Side-chain swaps in a minibinder against a DinB-like protein

The target is a DinB-like domain-containing protein from Anaerolineae.

Target sequence: MNSFAEQQLPLLDMTLALRHELMPTLTDEDLAFQIAGNPTLGGILKQFAETEQQYADSFVTAKHDWSLTLEPELATSVEALKARYAQTEQAFKDKLSSLSEEDVANRIIDREHMQIPVSTQFHIYREAFLIYSAKIVVYLRAMGKEVPEQLTMWIG

Starting binder sequence: GDDEFSEEELRVFKKLMKNRLKEMKEYDIYDFFDEEMLDEFEEMIDELTLDEFNDIYKLYQELFGDNDDGFFFFLFFLLYGFKKNH

Folding the sequences together gives this model.
Amino acid sequence: MNSFAEQQLPLLDMTLALRHELMPTLTDEDLAFQIAGNPTLGGILKQFAETEQQYADSFVTAKHDWSLTLEPELATSVEALKARYAQTEQAFKDKLSSLSEEDVANRIIDREHMQIPVSTQFHIYREAFLIYSAKIVVYLRAMGKEVPEQLTMWIG
Amino acid sequence: GDDEFSEEELRVFKKLMKNRLKEMKEYDIYDFFDEEMLDEFEEMIDELTLDEFNDIYKLYQELFGDNDDGFFFFLFFLLYGFKKNH
């Protein structure tokens, strides 16, 4: 494990806890909820898994593949989402941890419109995670559901 | 929304940005922003109107497409540019 991953993965774990708290509160019926002009909640949660896999892969390939998609049933199944998140979380940690110190210091990740170091790619993903969390809070409130406690601490 | 933020979405986003700024100060996440600069970002974010925020968001989308992933990073650099030039 490189020194960046050793220092930063504990911060990722704190963020992952937000999603771990959320998922048990959802039902498959909840996933069909939609705010007009926006994806269903299930669609957002599927995009979340796809994004996590895209970032994970980019650490090794040095390219962010925006076209990566995952199985359609994720948008309609809480059980499938939880299983996939377990996989994408592990892939993210393993692939970041697999980099040498030289890779972390020198690898540039191509995002098409922007080229950035590994460290910046990681920090942008943490921000993307929070953006997904914010969208989910907006959906939960529109549905009349309670927002889980850890998400409330971040959103208020 | 996928086109524009509502008032509720902006309020949620501002809270998240402010908490992210606190985290950035605590853990020195980006080494090019010092604590004084991060405090000023918080003030600038508080003062953003819905129209201003949506103008910035549309600019981001024009430059980087439909992905929202880099929006916090872009916003921080935009605010950094304003601060450095004033």

All structures and binding effects described here are computed predictions, and none has been measured.

Step 1. Two swaps go into the binder's first helix: glutamate 8 to arginine and phenylalanine 13 to tryptophan. Glu8 just grazes the target's Arg141, while Phe13 rests on the target's Ile131. The pair is predicted to diminish binding greatly, and the binder can no longer be placed reliably. Arginine may repel Arg141, or tryptophan may be too bulky beside Ile131, but the two effects cannot be separated.

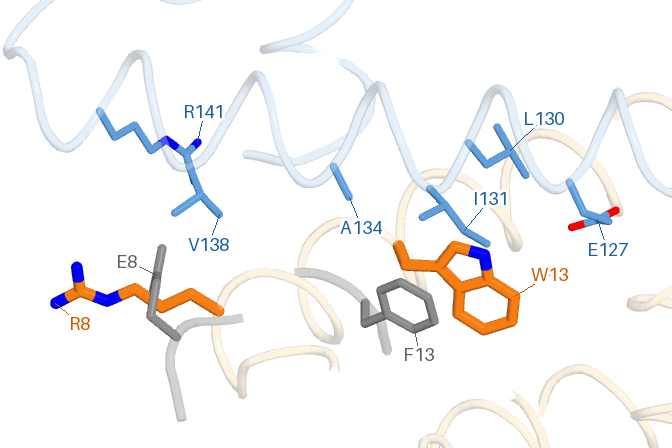
Phenylalanine 13 to tryptophan and glutamate 8 to arginine, with old side chains in gray, new ones in orange, and target residues including Ile131 and Arg141 in blue. In every panel, a dashed line is a polar contact in that particular model; some don't hold up in repeat predictions, and the text doesn't count them.

Step 2. In the same helix, the swap is valine 12 to alanine. The valine sits against the target's Ala134, Val138 and Ile155. The result is a large predicted loss, with no trustworthy model of the complex. Alanine lacks valine's branching methyl groups and probably leaves this hydrophobic patch underfilled.

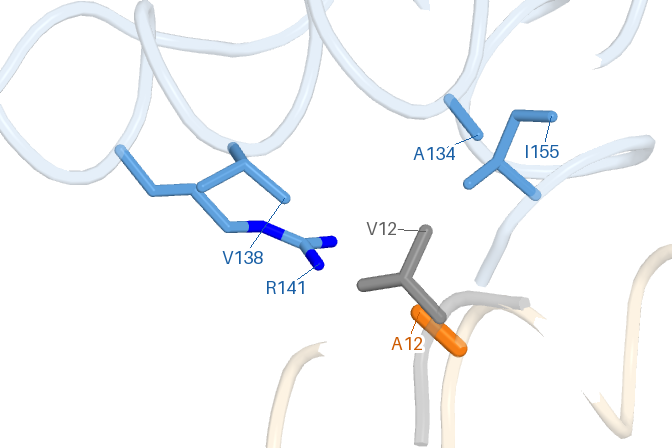
Valine 12 to alanine, beside the target's Ala134, Val138 and Ile155.

Step 3. Two binder loop residues change, tyrosine 30 to leucine and aspartate 69 to glycine. Tyr30 lies against the target's His123 and Glu127, hydrogen bonding to the latter. Asp69 hydrogen bonds to the target's Tyr55 and also touches its Trp66 and Ala128. This is a far poorer predicted binder, and its position on the target is uncertain. Neither replacement can make a side-chain hydrogen bond, and glycine may also loosen its loop, so either swap could be responsible.

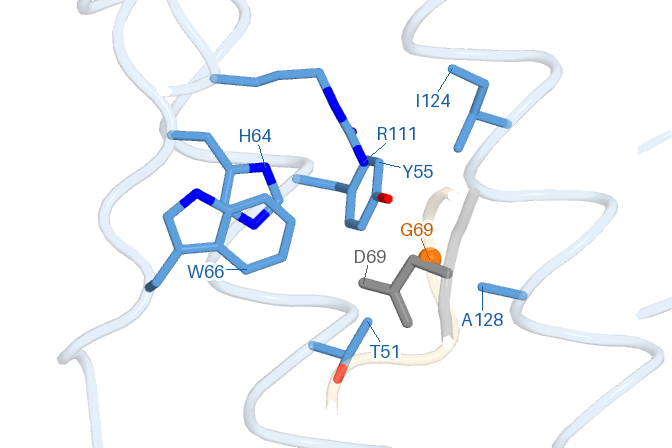
Aspartate 69 to glycine, near the target's Tyr55, Trp66 and Ala128.

Step 4. The binder takes aspartate 2 to glutamine near its amino terminus and tyrosine 27 to valine in its first helix. Asp2 makes a backbone hydrogen bond to the target's Asn38, and Tyr27 leans on the target's Leu11. Together the swaps are predicted to diminish binding. Gln2 only brushes the target's Asn38 and Lys135, and Val27 scarcely reaches its Gln8 and Leu11. The binder's Asn19 also loses its packing against the target's Trp154. Valine looks too short to replace the ring, though the loosened terminus may matter too.

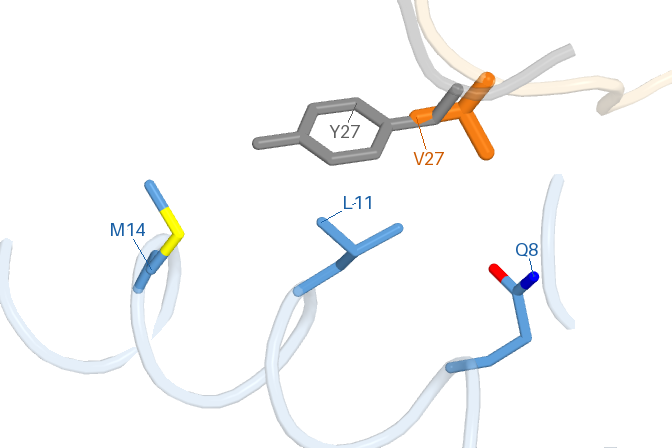
Tyrosine 27 to valine, with the target's Gln8, Leu11 and Met14.

Step 5. Neighbors in a binder loop change together, aspartate 68 to histidine and aspartate 69 to glutamate. Asp68 forms a salt bridge with the target's Lys135, and Asp69 holds the hydrogen bond to the target's Tyr55. The predicted loss is large, and no dependable binding arrangement emerges. Histidine gives up the negative charge, while glutamate keeps it but reaches one carbon farther, perhaps too far for Tyr55.

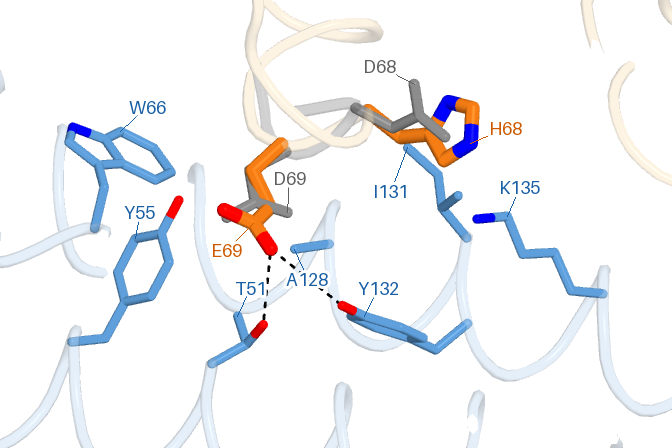
Aspartate 68 to histidine and aspartate 69 to glutamate, near the target's Tyr55, Trp66 and Lys135.

Step 6. Back in the binder's first helix, the swap is asparagine 19 to methionine. Asn19 lies against the target's Trp154 and hydrogen bonds to its backbone. Methionine is predicted to diminish binding sharply, leaving the complex too uncertain to read. Its side chain cannot stand in for the amide as a hydrogen bond donor, which suggests that this site needs a polar anchor.

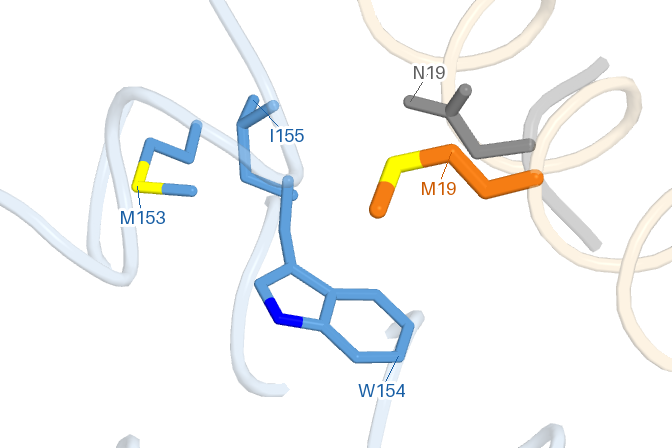
Asparagine 19 to methionine, beside the target's Met153, Trp154 and Ile155.

Step 7. This step combines arginine 20 to tryptophan with aspartate 68 to tryptophan. The binder's Arg20 forms a salt bridge with the target's Glu127 and hydrogen bonds to the backbone of its His123, despite the like charge of the target's Arg126 nearby. Asp68 pairs with the target's Lys135. The outcome is a predicted loss. Trp20 lies on the target's Arg126, Glu127 and Leu130, and Trp68 on its Ile131 and Lys135. Among other shifts, the binder's Val12 and Leu16 leave the target's Ile155. The new packing apparently does not repay the lost charge pairing.

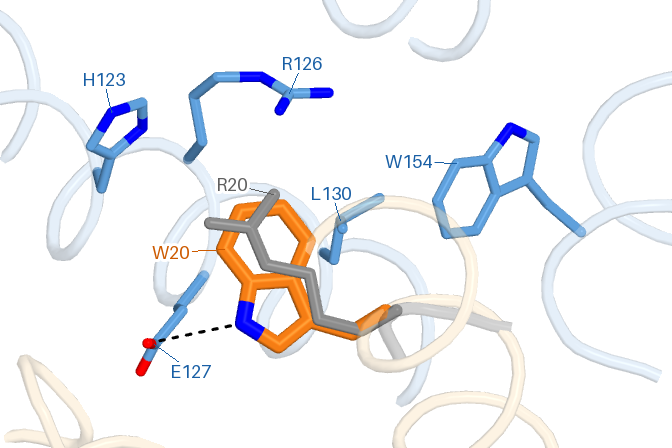
Arginine 20 to tryptophan, among the target's His123, Arg126, Glu127 and Leu130.

Step 8. The swaps are asparagine 19 to isoleucine and glutamate 23 to tyrosine, a helical turn apart on the binder. Asn19 bonds to the backbone of the target's Trp154, and Glu23 forms a salt bridge with the target's Arg126. The design is a much poorer predicted binder and has no reliable placement. Each swap removes the group behind one of these polar links, a plausible cause in either case.

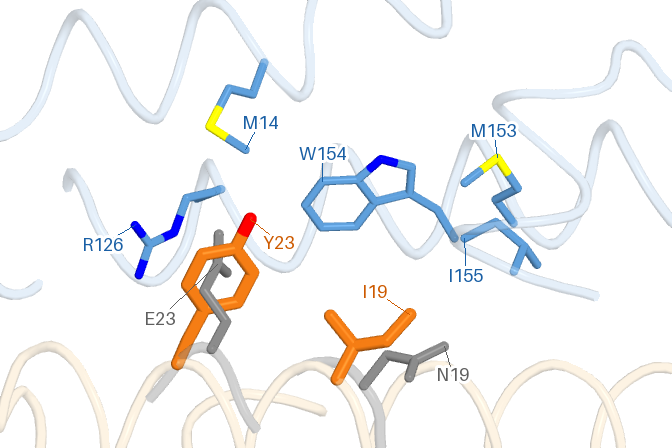
Asparagine 19 to isoleucine and glutamate 23 to tyrosine, near the target's Arg126 and Trp154.

Step 9. In the binder's third helix, the swap is leucine 63 to methionine. The leucine makes only glancing contact with the target's His113. Predicted binding is about unchanged, so the starting sequence remains the best design so far. Methionine touches His113 just as lightly, and this peripheral site seems to accept either hydrophobic side chain.

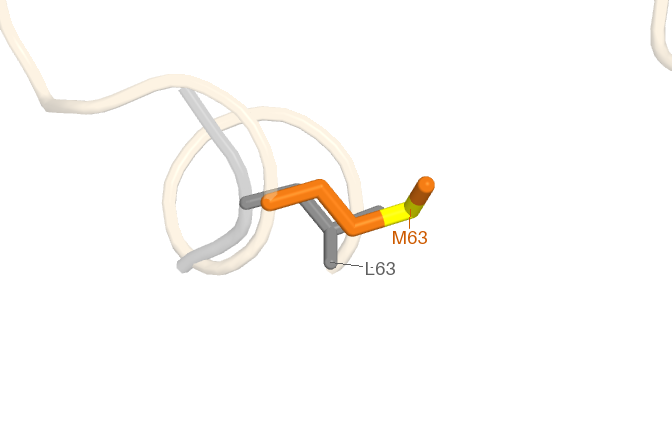
Leucine 63 to methionine, with no target residue close enough to be drawn.

Step 10. The swap is phenylalanine 13 to leucine, where the binder's ring rests on the target's Ile131. It is predicted to boost binding, and Leu13 is carried forward in the best design so far. Leucine keeps Ile131 and also reaches the target's Ala134. A smaller, branched side chain probably fits this helical surface more closely than a flat ring does. The loss with tryptophan in step 1 agrees, although a second swap was present there.

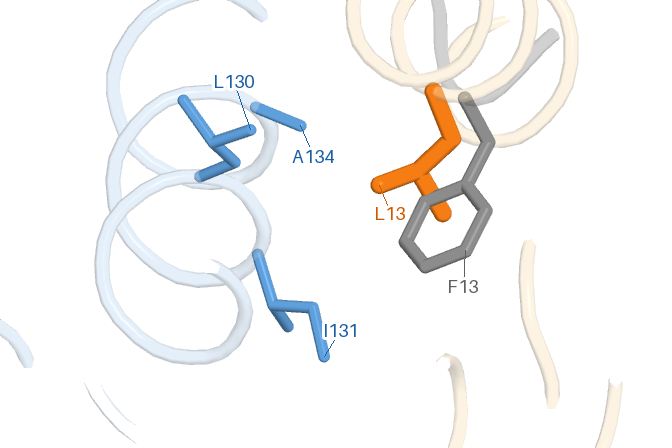
Phenylalanine 13 to leucine, against the target's Leu130, Ile131 and Ala134.

Step 11. The Leu13 design receives leucine 63 to methionine and, in its fourth helix, phenylalanine 72 to leucine. Leu63 skims the target's His113, and Phe72 sits on the target's Glu127 and Ile131. This brings a predicted gain, and both swaps join the best design so far. Each new residue keeps its predecessor's partners, but contacts shift elsewhere. The binder's Leu13, Leu16 and Phe76 pick up the target's Leu130, Ser133 and Glu127, respectively, while its Val12 and Tyr30 lose the target's Ile155 and Thr120. Since Met63 alone made little difference in the starting design, Leu72 is the likelier cause, perhaps by letting its neighbors settle closer.

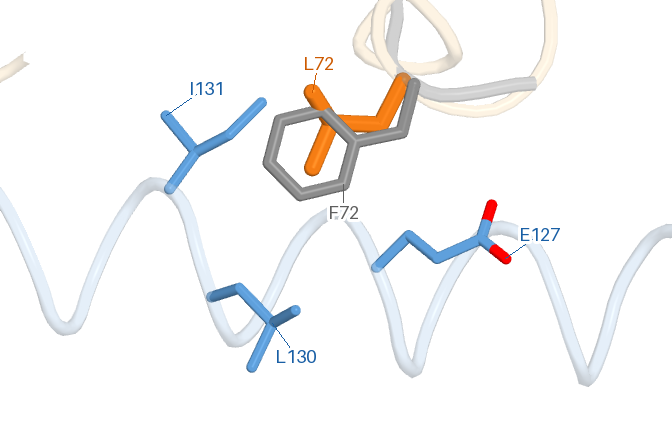
Phenylalanine 72 to leucine, beside the target's Glu127, Leu130 and Ile131.

Step 12. The swap valine 12 to alanine is made in this updated binder, where the valine contacts the target's Ala134 and Val137. A large predicted loss follows. Ala12 keeps Ala134 and touches the target's Ile155 but not Val137, and the binder's Phe73 comes off the target's Met114. As in step 2, alanine seems too small to seat the helix well.

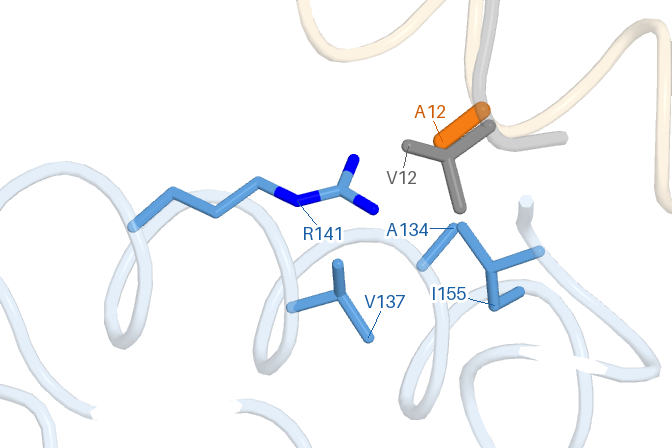
Valine 12 to alanine, with the target's Ala134, Val137 and Ile155.

Step 13. At the binder's amino terminus, the swap is glycine 1 to serine. The glycine makes a backbone hydrogen bond to the target's Asn38. Predicted binding stays roughly level, and the swap is not kept. Ser1 loses the bond and only grazes the target's Gly37 and Asn38, so this bond at a probably mobile chain end appears to be worth little.

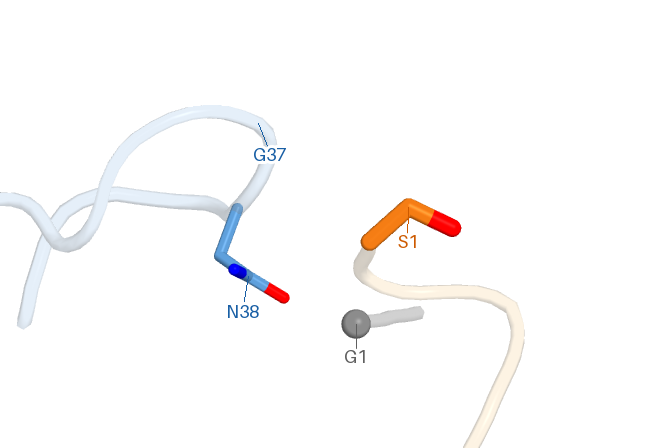
Glycine 1 to serine, next to the target's Gly37 and Asn38.

Step 14. The binder's first helix takes glutamate 23 to histidine. Glu23 touches the target's Leu11 and forms the salt bridge with its Arg126. Histidine makes a far poorer predicted binder. It lies against the target's Met14 and Trp154 instead. Among other changes, the binder's Tyr30 and Phe73 lose their packing with the target's Glu127 and Met114, respectively. The missing negative charge is the likely cause, since it leaves Arg126 without its partner close to the binder's own Arg20. Tyrosine in step 8 removes the same charge.

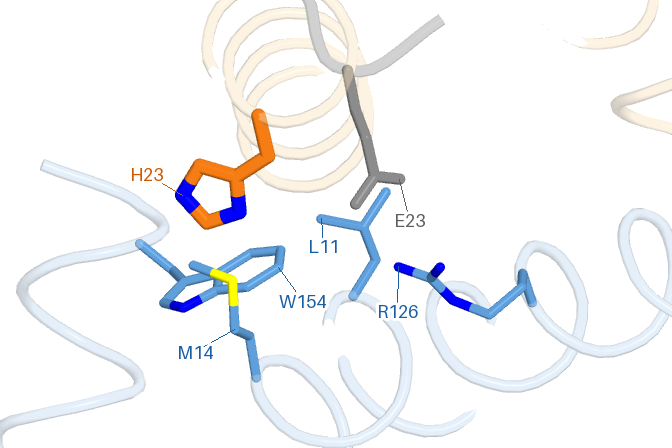
Glutamate 23 to histidine, among the target's Leu11, Met14, Arg126 and Trp154.

Step 15. Two binder aromatics change, tyrosine 27 to tryptophan and phenylalanine 73 to tryptophan. Tyr27 rests on the target's Leu11, and Phe73 on its Met114, Thr120 and Ile124. The combination is predicted to diminish binding. Trp27 keeps Leu11, while Trp73 trades Met114 for the target's Glu127. The binder's Asn19 and Arg20 both lose their hydrogen bonds to the target's backbone, so one or both larger rings may be nudging the first helix out of position.

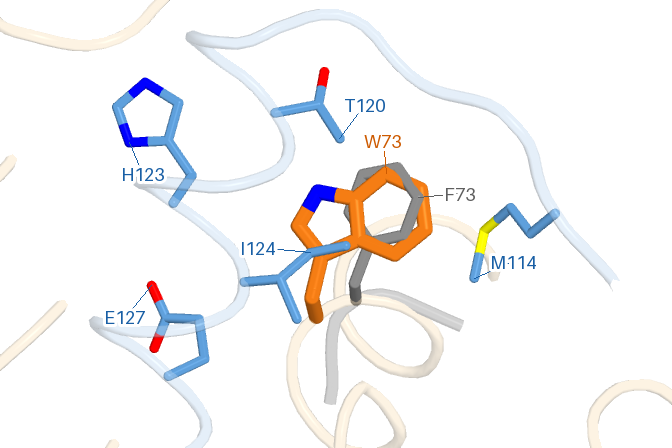
Phenylalanine 73 to tryptophan, near the target's Met114, Thr120, Ile124 and Glu127.

Step 16. Adjacent binder residues change, arginine 11 to lysine and valine 12 to alanine. Arg11 has no consistent partner on the target, while Val12 sits on the target's Ala134 and Val137. Against the best design so far, this is a predicted loss. Lys11 brushes the target's terminal Gly156, and Ala12 makes a backbone-to-backbone hydrogen bond with it. The binder's Lys15 and Asn19 also gain bonds to backbone near the target's tail, but its Leu13 loses the target's Leu130, and its Leu16 loses Ser133 and Ala134. The helix seems to shift toward the tail at the cost of packing. The contacts do not establish why the loss is milder than with alanine alone.

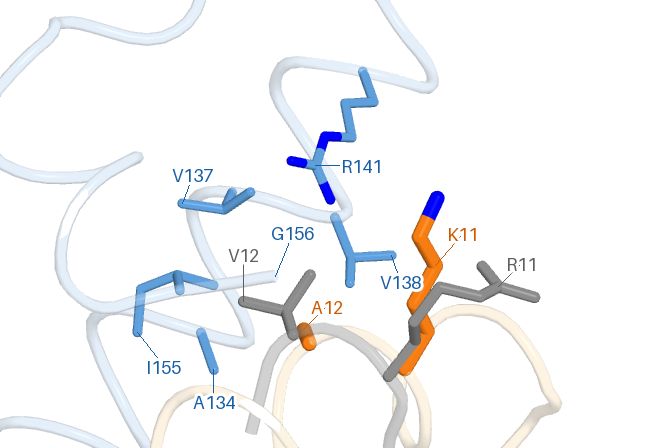
Arginine 11 to lysine and valine 12 to alanine, near the target's Ala134, Val137 and Gly156.

The best design overall comes from step 11 and carries phenylalanine 13 to leucine, leucine 63 to methionine and phenylalanine 72 to leucine. It is a far better predicted binder than the starting design, and its interface is modelled with confidence.

Final binder sequence: GDDEFSEEELRVLKKLMKNRLKEMKEYDIYDFFDEEMLDEFEEMIDELTLDEFNDIYKLYQEMFGDNDDGFLFFLFFLLYGFKKNH

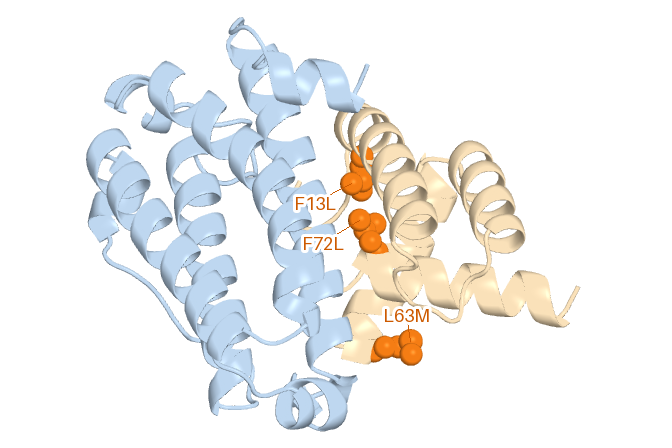
The whole final complex, with the target in pale blue, the binder in pale orange and the side chains that differ from the start as orange spheres.

Against this target, the predictions favor medium-sized aliphatic side chains along the helical face running from the target's Leu130 to Val138. The binder supplies them with Val12, Leu13, Leu16 and Leu72. Size matters in both directions: alanine appears too small at 12, while leucine is preferred to phenylalanine at 13 and probably at 72.

Around that core, the predictions favor matched polar groups. The clearest cases are the binder's asparagine at 19 for the backbone of the target's Trp154, and its glutamate at 23 for the target's Arg126. Paired swaps give weaker support for keeping the binder's Arg20 and Tyr30 at the target's Glu127, and its Asp68 and Asp69 near the target's Tyr55, Trp66 and Arg111, the last of which pairs with both aspartates in the final model. Similar evidence favors the binder's Tyr27 on the target's Leu11, and its Phe73 on the target's Met114, Thr120 and Ile124.

Binder positions 1 and 63 tolerate the modest swaps tried. The changes to avoid, going by these predictions, are shrinking Val12, trading the polar anchors for hydrophobic or aromatic groups, and adding tryptophan at the interface, which accompanies a predicted loss in every pair that includes it.